# Designing a minibinder for a YkgJ family cysteine cluster protein

The target is a YkgJ family cysteine cluster protein from Desulfuromonadia.

Target sequence: MHHHRQQLWQQIVTEVQEHYQNLGQDEKDWLSPKLSAIADLQGRLNDLFVTADGEHHCRACAGGCCHAGHNHMTLVNLLHYVARQQPLPAPDFRQSCPFLGAQGCLLPPSRRPYNCISFNCDIIESCWSDADLKQFYRIESELRRHYLTLARRYAGAAMTGLLLQYARLQGRSFFYLLPATKPKDLCHDDLEF

Starting binder: MTLEEFAEQSKNGKYAETVLFFYQLMTGEASFEDYDDFMFTSPYEDRKALIEAEMEAHRRGLI

The predicted pose of the binder on its target:
């Protein structure tokens, strides 16, 4: 029910704001450059999307893939707003994607969910040269490493969207520090043409 | 059509393991930790296939 999701979302935003404010300055200083690196890499992914004339193609299909987007927003994405004390666009949970406006996505590319910025339909991929596709894989792999760094540190920083991740916290802070684990290597995607 | 039937129809396809994983996520047989591991360690085409399975299930009204 969209009223339940709206209330849950407002509670999540309030708690993230509170938990973030309670972080020590050293932790905020550690986190800030990680968020900036993510935003910069997502901007570079968007530059590749633009070279494929992606905005035109997505307007023509009326954002068909956005229908899966109701729970893609993660802690990392919300932190771009919370850490900078900036207002998040108001979501509309009556829609399949709560951040889809009349003119397209309400979120700038640098602040979009990972699943949104990293997903390319076959139309977009067919417009890229081999070099563009290799650059996409390189940037996307680096972006995933930054998301992984945060997901390994904070219980709230999973790739699962915040509407579901909140229940999984079971009352813990979004910034609850996870135990150290041995790193796993990311899968290094190669272009196969 | 049910979500189980959707997953069964894909059983012999190229991405059968990914569609089974999608079903397991929707039923609770796979955890959200399993989802995170999948997203960080799986090849791009498998991650893309998971998103496409979600989109198709949504289009069919299964989720």
């Amino acid at each position: 029910m969209h009223h339940h999701r709206q209330q849950l979302w407002q509670q999540i935003v309030t708690e993230v704001q509170e938990h973030y404010q309670n972080l020590g300055q050293d932790e905020k200083d550690w986190l800030s450059p990680k968020l900036s690196a993510i935003a910069d890499l997502q901007g570079r992914l968007n530059d590749l999307f633009v070279t494929a004339d992606g905005e035109h193609h997505c307007r023509a299909c009326a954002g068909g893939c956005c229908h899966a987007g109701h729970n893609h927003m993660t802690l990392v994405n919300l932190l771009h707003y919370v850490a900078r004390q900036q207002p998040l666009p108001a979501p509309d949970f009556r829609q399949s994607c709560p951040f889809l406006g009349a003119q397209g996505c309400l979120l700038p590319p640098s602040r979009r969910p990972y699943n949104c910025i990293s997903f390319n339909c076959d139309i977009i991929e067919s417009c890229w040269s081999d070099a563009d596709l290799k650059q996409f894989y390189r940037i996307e792999s680096e972006l995933r490493r930054h998301y992984l760094t945060l997901a390994r540190r904070y219980a709230g920083a999973a790739m699962t969207g915040l509407l579901l991740q909140y229940a999984r916290l079971q009352g813990r802070s979004f910034f609850y520090l996870l135990p150290a684990t041995k790193p796993k290597d990311l899968c290094h995607d190669d272009l196969e043409f | 059509m049910t979500l189980e039937e959707f997953a069964e129809q894909s059983k012999n396809g190229k991405y059968a393991e990914t569609v089974l994983f999608f079903y397991q996520l929707m039923t609770g047989e796979a955890s959200f930790e399993d989802y995170d591991d999948f997203m960080f360690t799986s090849p791009y085409e498998d991650r893309k296939a998971l998103i496409e399975a979600e989109m198709e299930a949504h289009r069919r009204g299964l989720i």

Every structure and binding outcome here is predicted from a modelled interface, and none is measured.

## 1. T18I

Problem: How does the T18I mutant stack up against the starting binder?

Solution: Ahead of it in predicted binding, so it becomes the working design. Neither threonine nor isoleucine at this helix 2 position makes steady contact with the target. Farther away, binder His58 gains a hydrogen bond to the backbone of target Ala68 while other contacts lapse. Any benefit seems indirect, and the contacts do not explain it.

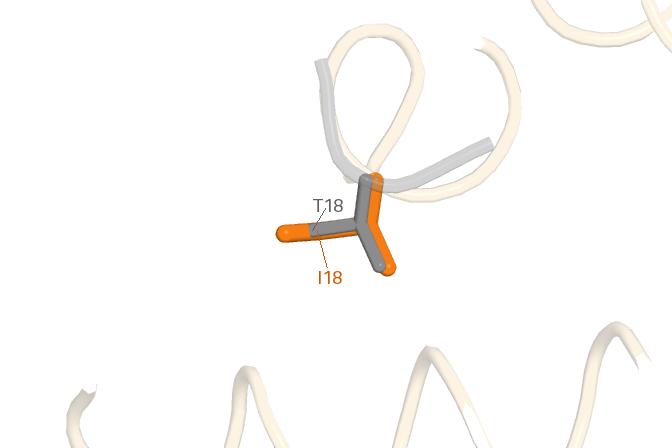
T18I, with no target residue near enough to draw; close-ups show old side chains in gray, new ones in orange and target residues in blue. Here and below, any dashes link polar atoms that lie close in one sampled model; only those that persist from model to model count as bonds in the text.

## 2. D37R, M55I, R59K

Problem: What happens to binding when the binder carries D37R, M55I and R59K?

Solution: Predicted binding improves, and all three replacements are kept. In helix 3, Asp37 lay against target Lys184, whereas arginine only grazes target Asp190. In helix 4, Ile55 keeps methionine's contacts with target Cys65 and Phe119 but loses Ala68, and position 59 still makes no steady contact. The backbones of binder Met39 and Ser42 gain hydrogen bonds to target Arg144. These may help, but no single replacement can take the credit.

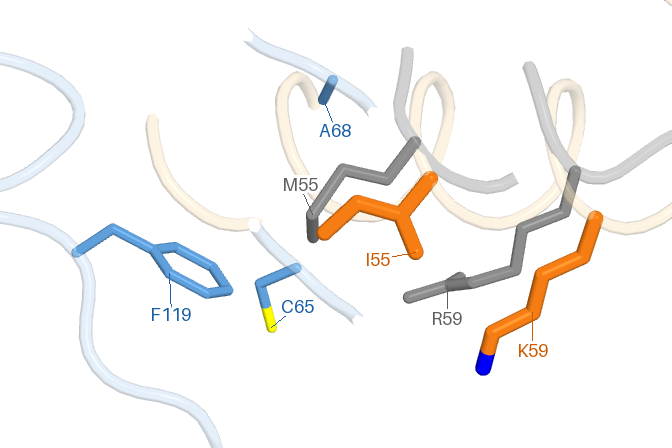
M55I and R59K, with target Cys65, Ala68 and Phe119.

## 3. F32L, R37D, I55M

Problem: With F32L, R37D and I55M, is binding tightened or loosened?

Solution: Loosened, the prediction suggests, so the working design stays. In helix 3, the smaller Leu32 keeps target Thr160 and Arg168 but loses Leu164. Asp37 forms a salt bridge with target Lys184, and Met55 regains target Ala68, while both backbone hydrogen bonds to target Arg144 disappear. A new salt bridge does not guarantee a better prediction.

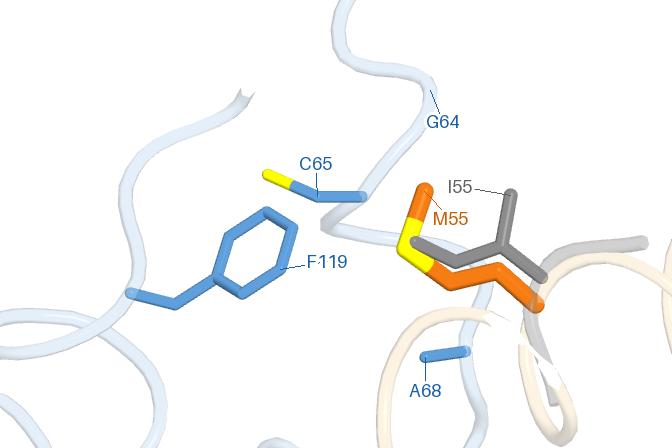
I55M beside target Gly64, Cys65, Ala68 and Phe119.

## 4. Y35L

Problem: How does Y35L compare with the working design?

Solution: Its predicted binding falls far behind, and it is dropped. Binder Tyr35, in helix 3, hydrogen-bonds to target Asn115 and rests against Met159 and Thr160. Leucine keeps only Thr160, and nearby binder Met39 loses its hold on target Tyr114 and Arg144. The site probably needs both the ring's reach and its hydroxyl.

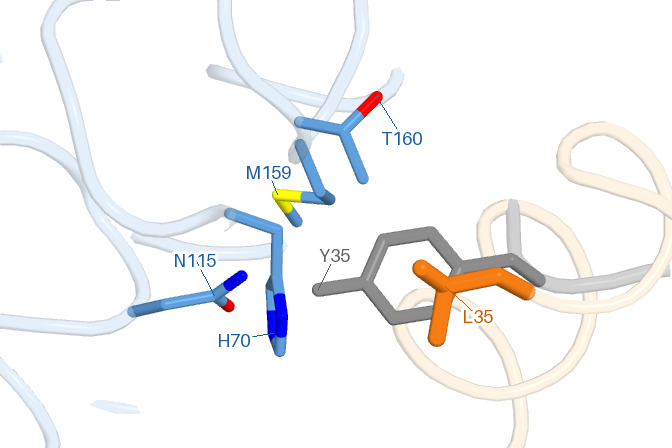
Y35L among target His70, Asn115, Met159 and Thr160.

## 5. T41H

Problem: What does T41H do to binding?

Solution: Predicted binding stays about level, and Thr41 remains. This helix 3 threonine touches target Asp190, while histidine merely brushes target Leu148. The position looks peripheral. The backbone hydrogen bonds to target Arg144 vanish here too, so they appear dispensable.

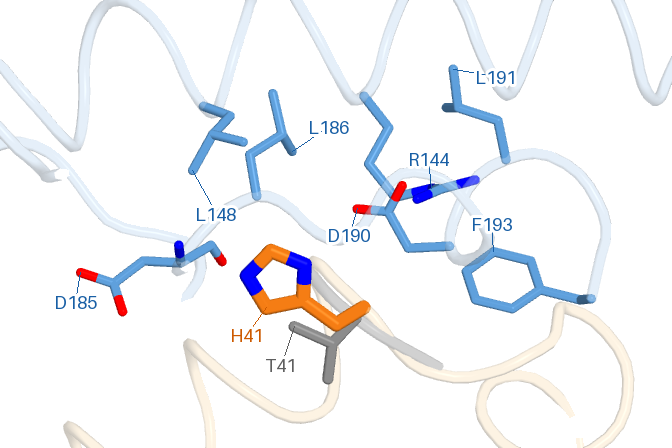
T41H with nearby target residues, including Arg144, Leu148 and Asp190.

## 6. R47Q

Problem: Does R47Q tighten or loosen binding?

Solution: Seemingly neither in the model, so Arg47 stays. This helix 4 arginine forms a salt bridge with target Glu140 but also lies against the positive target Arg144. Glutamine gives up both the attraction and the repulsion, which may cancel. It preserves the contact with Arg144 and a hydrogen bond to target Tyr114.

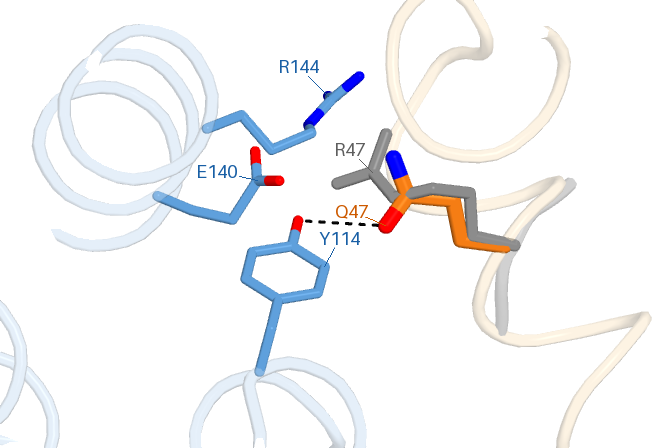
R47Q beside target Tyr114, Glu140 and Arg144.

## 7. E52N

Problem: Where does E52N stand against the working design?

Solution: Roughly level in predicted binding, and it is not adopted. Binder Glu52, in helix 4, touches target Phe119 near the negative Asp122. Asparagine keeps that contact and removes the like-charge pairing, so the repulsion apparently costs little.

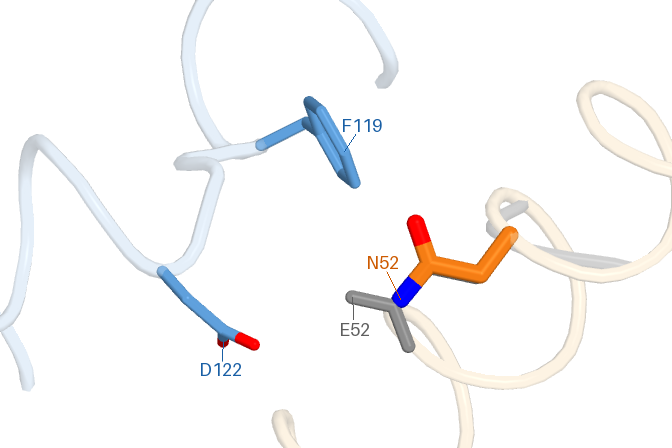
E52N beside target Phe119 and Asp122.

## 8. K48L

Problem: What happens to binding with K48L?

Solution: Predicted binding deteriorates sharply, and Lys48 is retained. This helix 4 lysine lies along target Phe119, while its charged tip bonds to the backbone of Asn120 and forms salt bridges with Asp122 and Glu125. Leucine keeps only the Phe119 contact. That acidic patch very likely needs a positive partner.

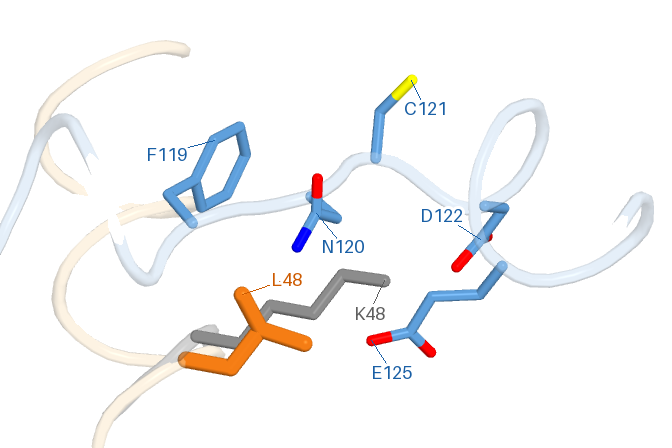
K48L with target Phe119, Asn120, Cys121, Asp122 and Glu125.

## 9. D36P, Y44T, E54Q

Problem: Do D36P, Y44T and E54Q together tighten or loosen binding?

Solution: They are predicted to loosen it greatly and are discarded. The mutant has no reliable placement, leaving only the old contacts to reason from. Binder Asp36, in helix 3, hydrogen-bonds to the backbones of target Met159 and Thr160 and pairs with Arg168. Proline cannot do this and may distort the helix. In helix 4, Tyr44 bonds to target Asn120 and Glu125 and nestles against Phe136 and Tyr137, a span threonine probably cannot cover. Glu54 just touches target Ala68. The first two replacements are the likelier causes, though neither is isolated.

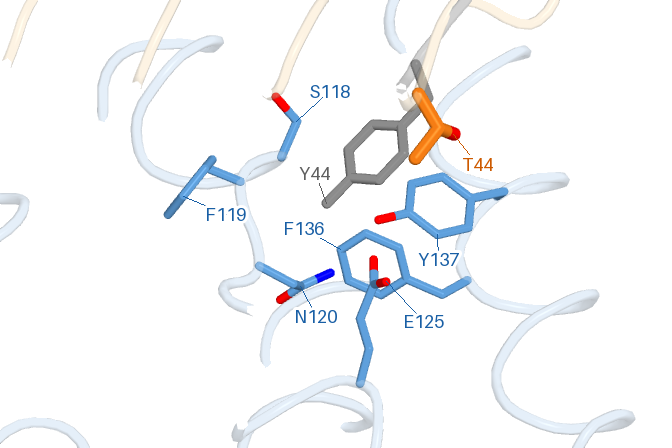
Y44T with target residues including Asn120, Glu125, Phe136 and Tyr137.

## 10. P43H, Y44H, R47D

Problem: How does a mutant with P43H, Y44H and R47D stack up?

Solution: Far behind in predicted binding, with no dependable bound arrangement, so the working design holds. Binder Pro43, in a loop, has no steady contact to lose. His44 is shorter than tyrosine and may miss its hydrogen-bond partners, while Asp47 would bring negative charge toward target Glu140. Either could contribute.

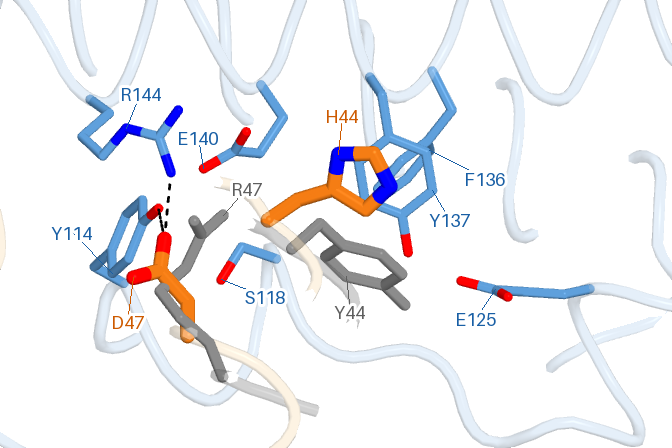
Y44H and R47D with target residues including Glu125, Phe136, Tyr137, Glu140 and Arg144.

## 11. F32Q

Problem: How does binding respond to F32Q?

Solution: It is expected to stay about level, and Phe32 remains. Glutamine touches the same target residues, Thr160, Leu164 and Arg168, and adds a hydrogen bond to Thr160. An aromatic ring seems unnecessary here.

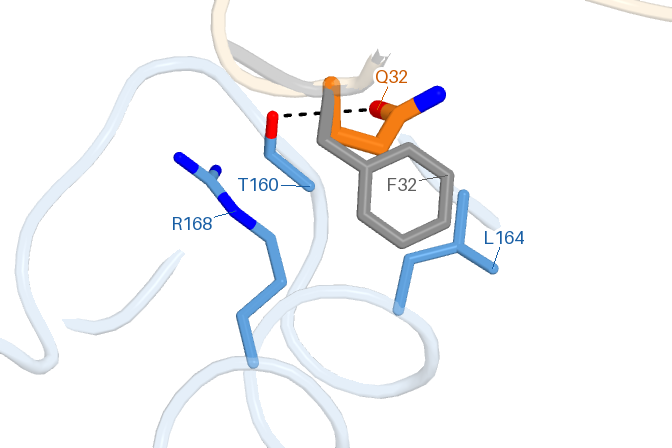
F32Q against target Thr160, Leu164 and Arg168.

## 12. F32L, I55M, I63V

Problem: With F32L, I55M and I63V, is binding tighter or looser?

Solution: Neither, by the look of the prediction, and none is carried forward. This time Leu32 keeps all of phenylalanine's partners. Met55 adds target His67 to Cys65 and Phe119, and the binder's last residue stays out of steady contact. The third mutant shared F32L and I55M, which points toward R37D as its liability, although I63V keeps the comparison from being clean.

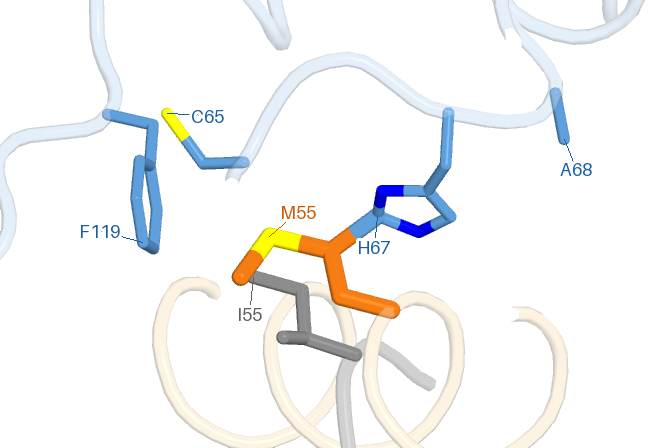
I55M with target Cys65, His67, Ala68 and Phe119.

## 13. F32T, E33D, D36W

Problem: How do F32T, E33D and D36W fare against the working design?

Solution: Far behind in predicted binding, so they are dropped. The model cannot place this helix 3 mutant with confidence. Binder position 32 has tolerated other side chains, though threonine is smaller, and Glu33 only skims target Arg168. Suspicion falls mainly on bulky Trp36, which cannot reproduce aspartate's hydrogen-bond network or its salt bridge with Arg168.

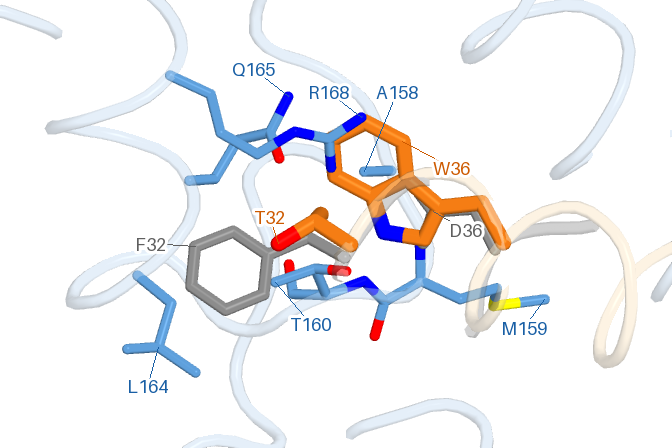
D36W and F32T, overlaid on the working design's pose, near target Met159, Thr160, Leu164 and Arg168.

## 14. S10R, E52L, E54L

Problem: What happens to binding when the binder carries S10R, E52L and E54L?

Solution: Predicted binding improves, making this the working design. Position 10, in helix 1, has no steady contact before or after. Leu52 and Leu54 keep the glutamates' contacts with target Phe119 and Ala68, respectively, but offer these nonpolar residues a hydrophobic surface. Binder His58 gains a hydrogen bond to target His67 and contact with Ser96, and Lys59 bonds to the backbone of target Gly64. Since E52N changed little, removing the charge near target Asp122 is probably not the whole story. A better hydrophobic fit is plausible, but no replacement is isolated.

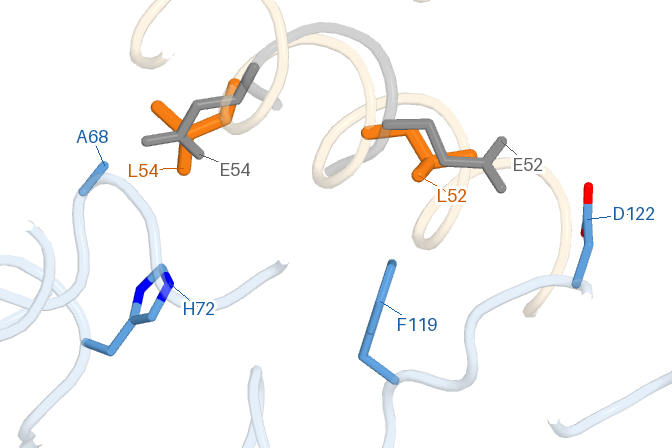
E54L and E52L with target Ala68, His72, Phe119 and Asp122.

## 15. D36Q, F40W, I51Q

Problem: Is binding tightened or loosened by D36Q, F40W and I51Q?

Solution: Greatly loosened, the model suggests, with no trustworthy pose, so the working design is unchanged. Gln36 lacks the charge that paired with target Arg168. Binder Phe40, in helix 3, fits among target Tyr147, Leu148, Ala151 and Met159, where tryptophan may be too large. In helix 4, Ile51 sits against target Asn115 and Phe119, and glutamine makes that surface polar. Any of the three could be responsible.

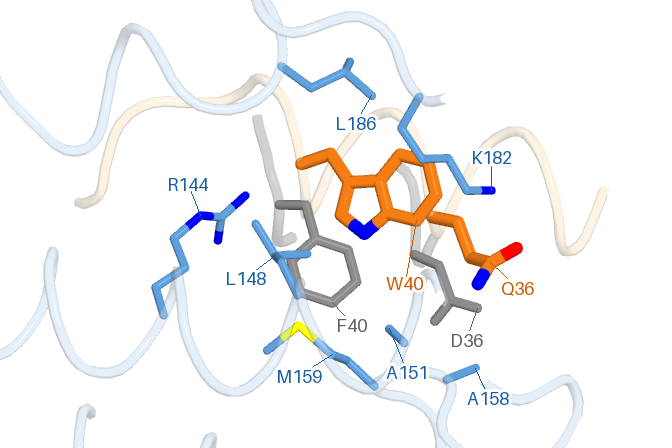
F40W and D36Q with target residues including Leu148, Ala151, Ala158 and Met159.

## 16. H58F

Problem: How does H58F measure up against the working design?

Solution: Roughly level in predicted binding, so His58 stays. Both rings, late in helix 4, contact target His67, Ala68 and Ser96. Phenylalanine loses the hydrogen bond to His67, and binder Lys59 loses its bond to target Gly64. Ring packing may matter more here than those bonds.

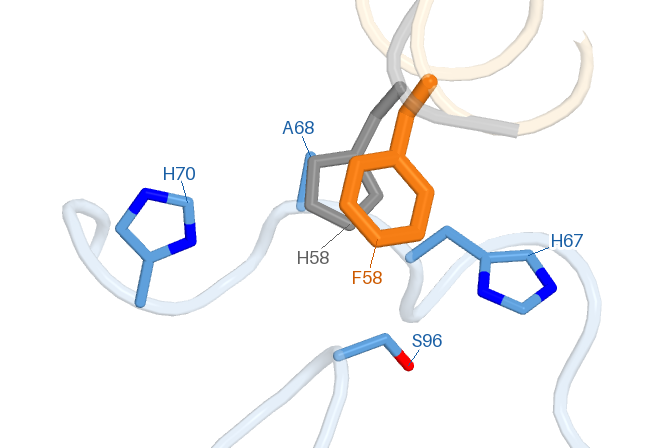
H58F beside target His67, Ala68, His70 and Ser96.

## What this target wants from a binder

The best design is the fourteenth mutant, which carries S10R, T18I, D37R, E52L, E54L, M55I and R59K. It has a confidently modelled interface and is predicted to bind far better than the starting binder.

Final binder: MTLEEFAEQRKNGKYAEIVLFFYQLMTGEASFEDYDRFMFTSPYEDRKALILALIEAHKRGLI

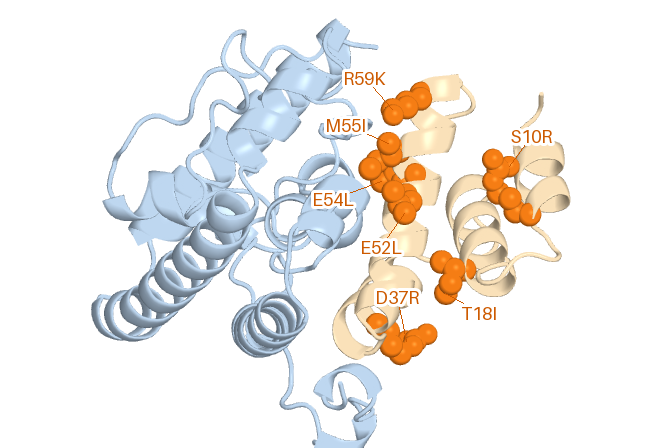
The final complex, with the target in pale blue, the binder in pale orange and side chains that differ from the start as orange spheres.

The predictions favor an interface carried by binder helices 3 and 4. The clearest preferences are Tyr35, reaching target Asn115 and Met159, and positively charged Lys48, facing target Asp122 and Glu125. Leucine is heavily penalized at either position.

They also favor keeping the small, acidic Asp36 by target Thr160 and Arg168, Phe40 in its hydrophobic pocket, Tyr44 spanning target Glu125 and Phe136, and nonpolar Ile51 on target Phe119. This evidence is weaker, because these positions change only in groups. Grouped replacements likewise support leucines at binder positions 52 and 54, and Arg37 over aspartate.

There is more freedom at binder positions 32, 41, 47, 55 and 58, which accept glutamine or leucine, histidine, glutamine, methionine and phenylalanine, respectively. The changes to avoid, on these predictions, are those that strip polar partners from the central contacts, shorten the tyrosines or risk crowding positions 36 and 40.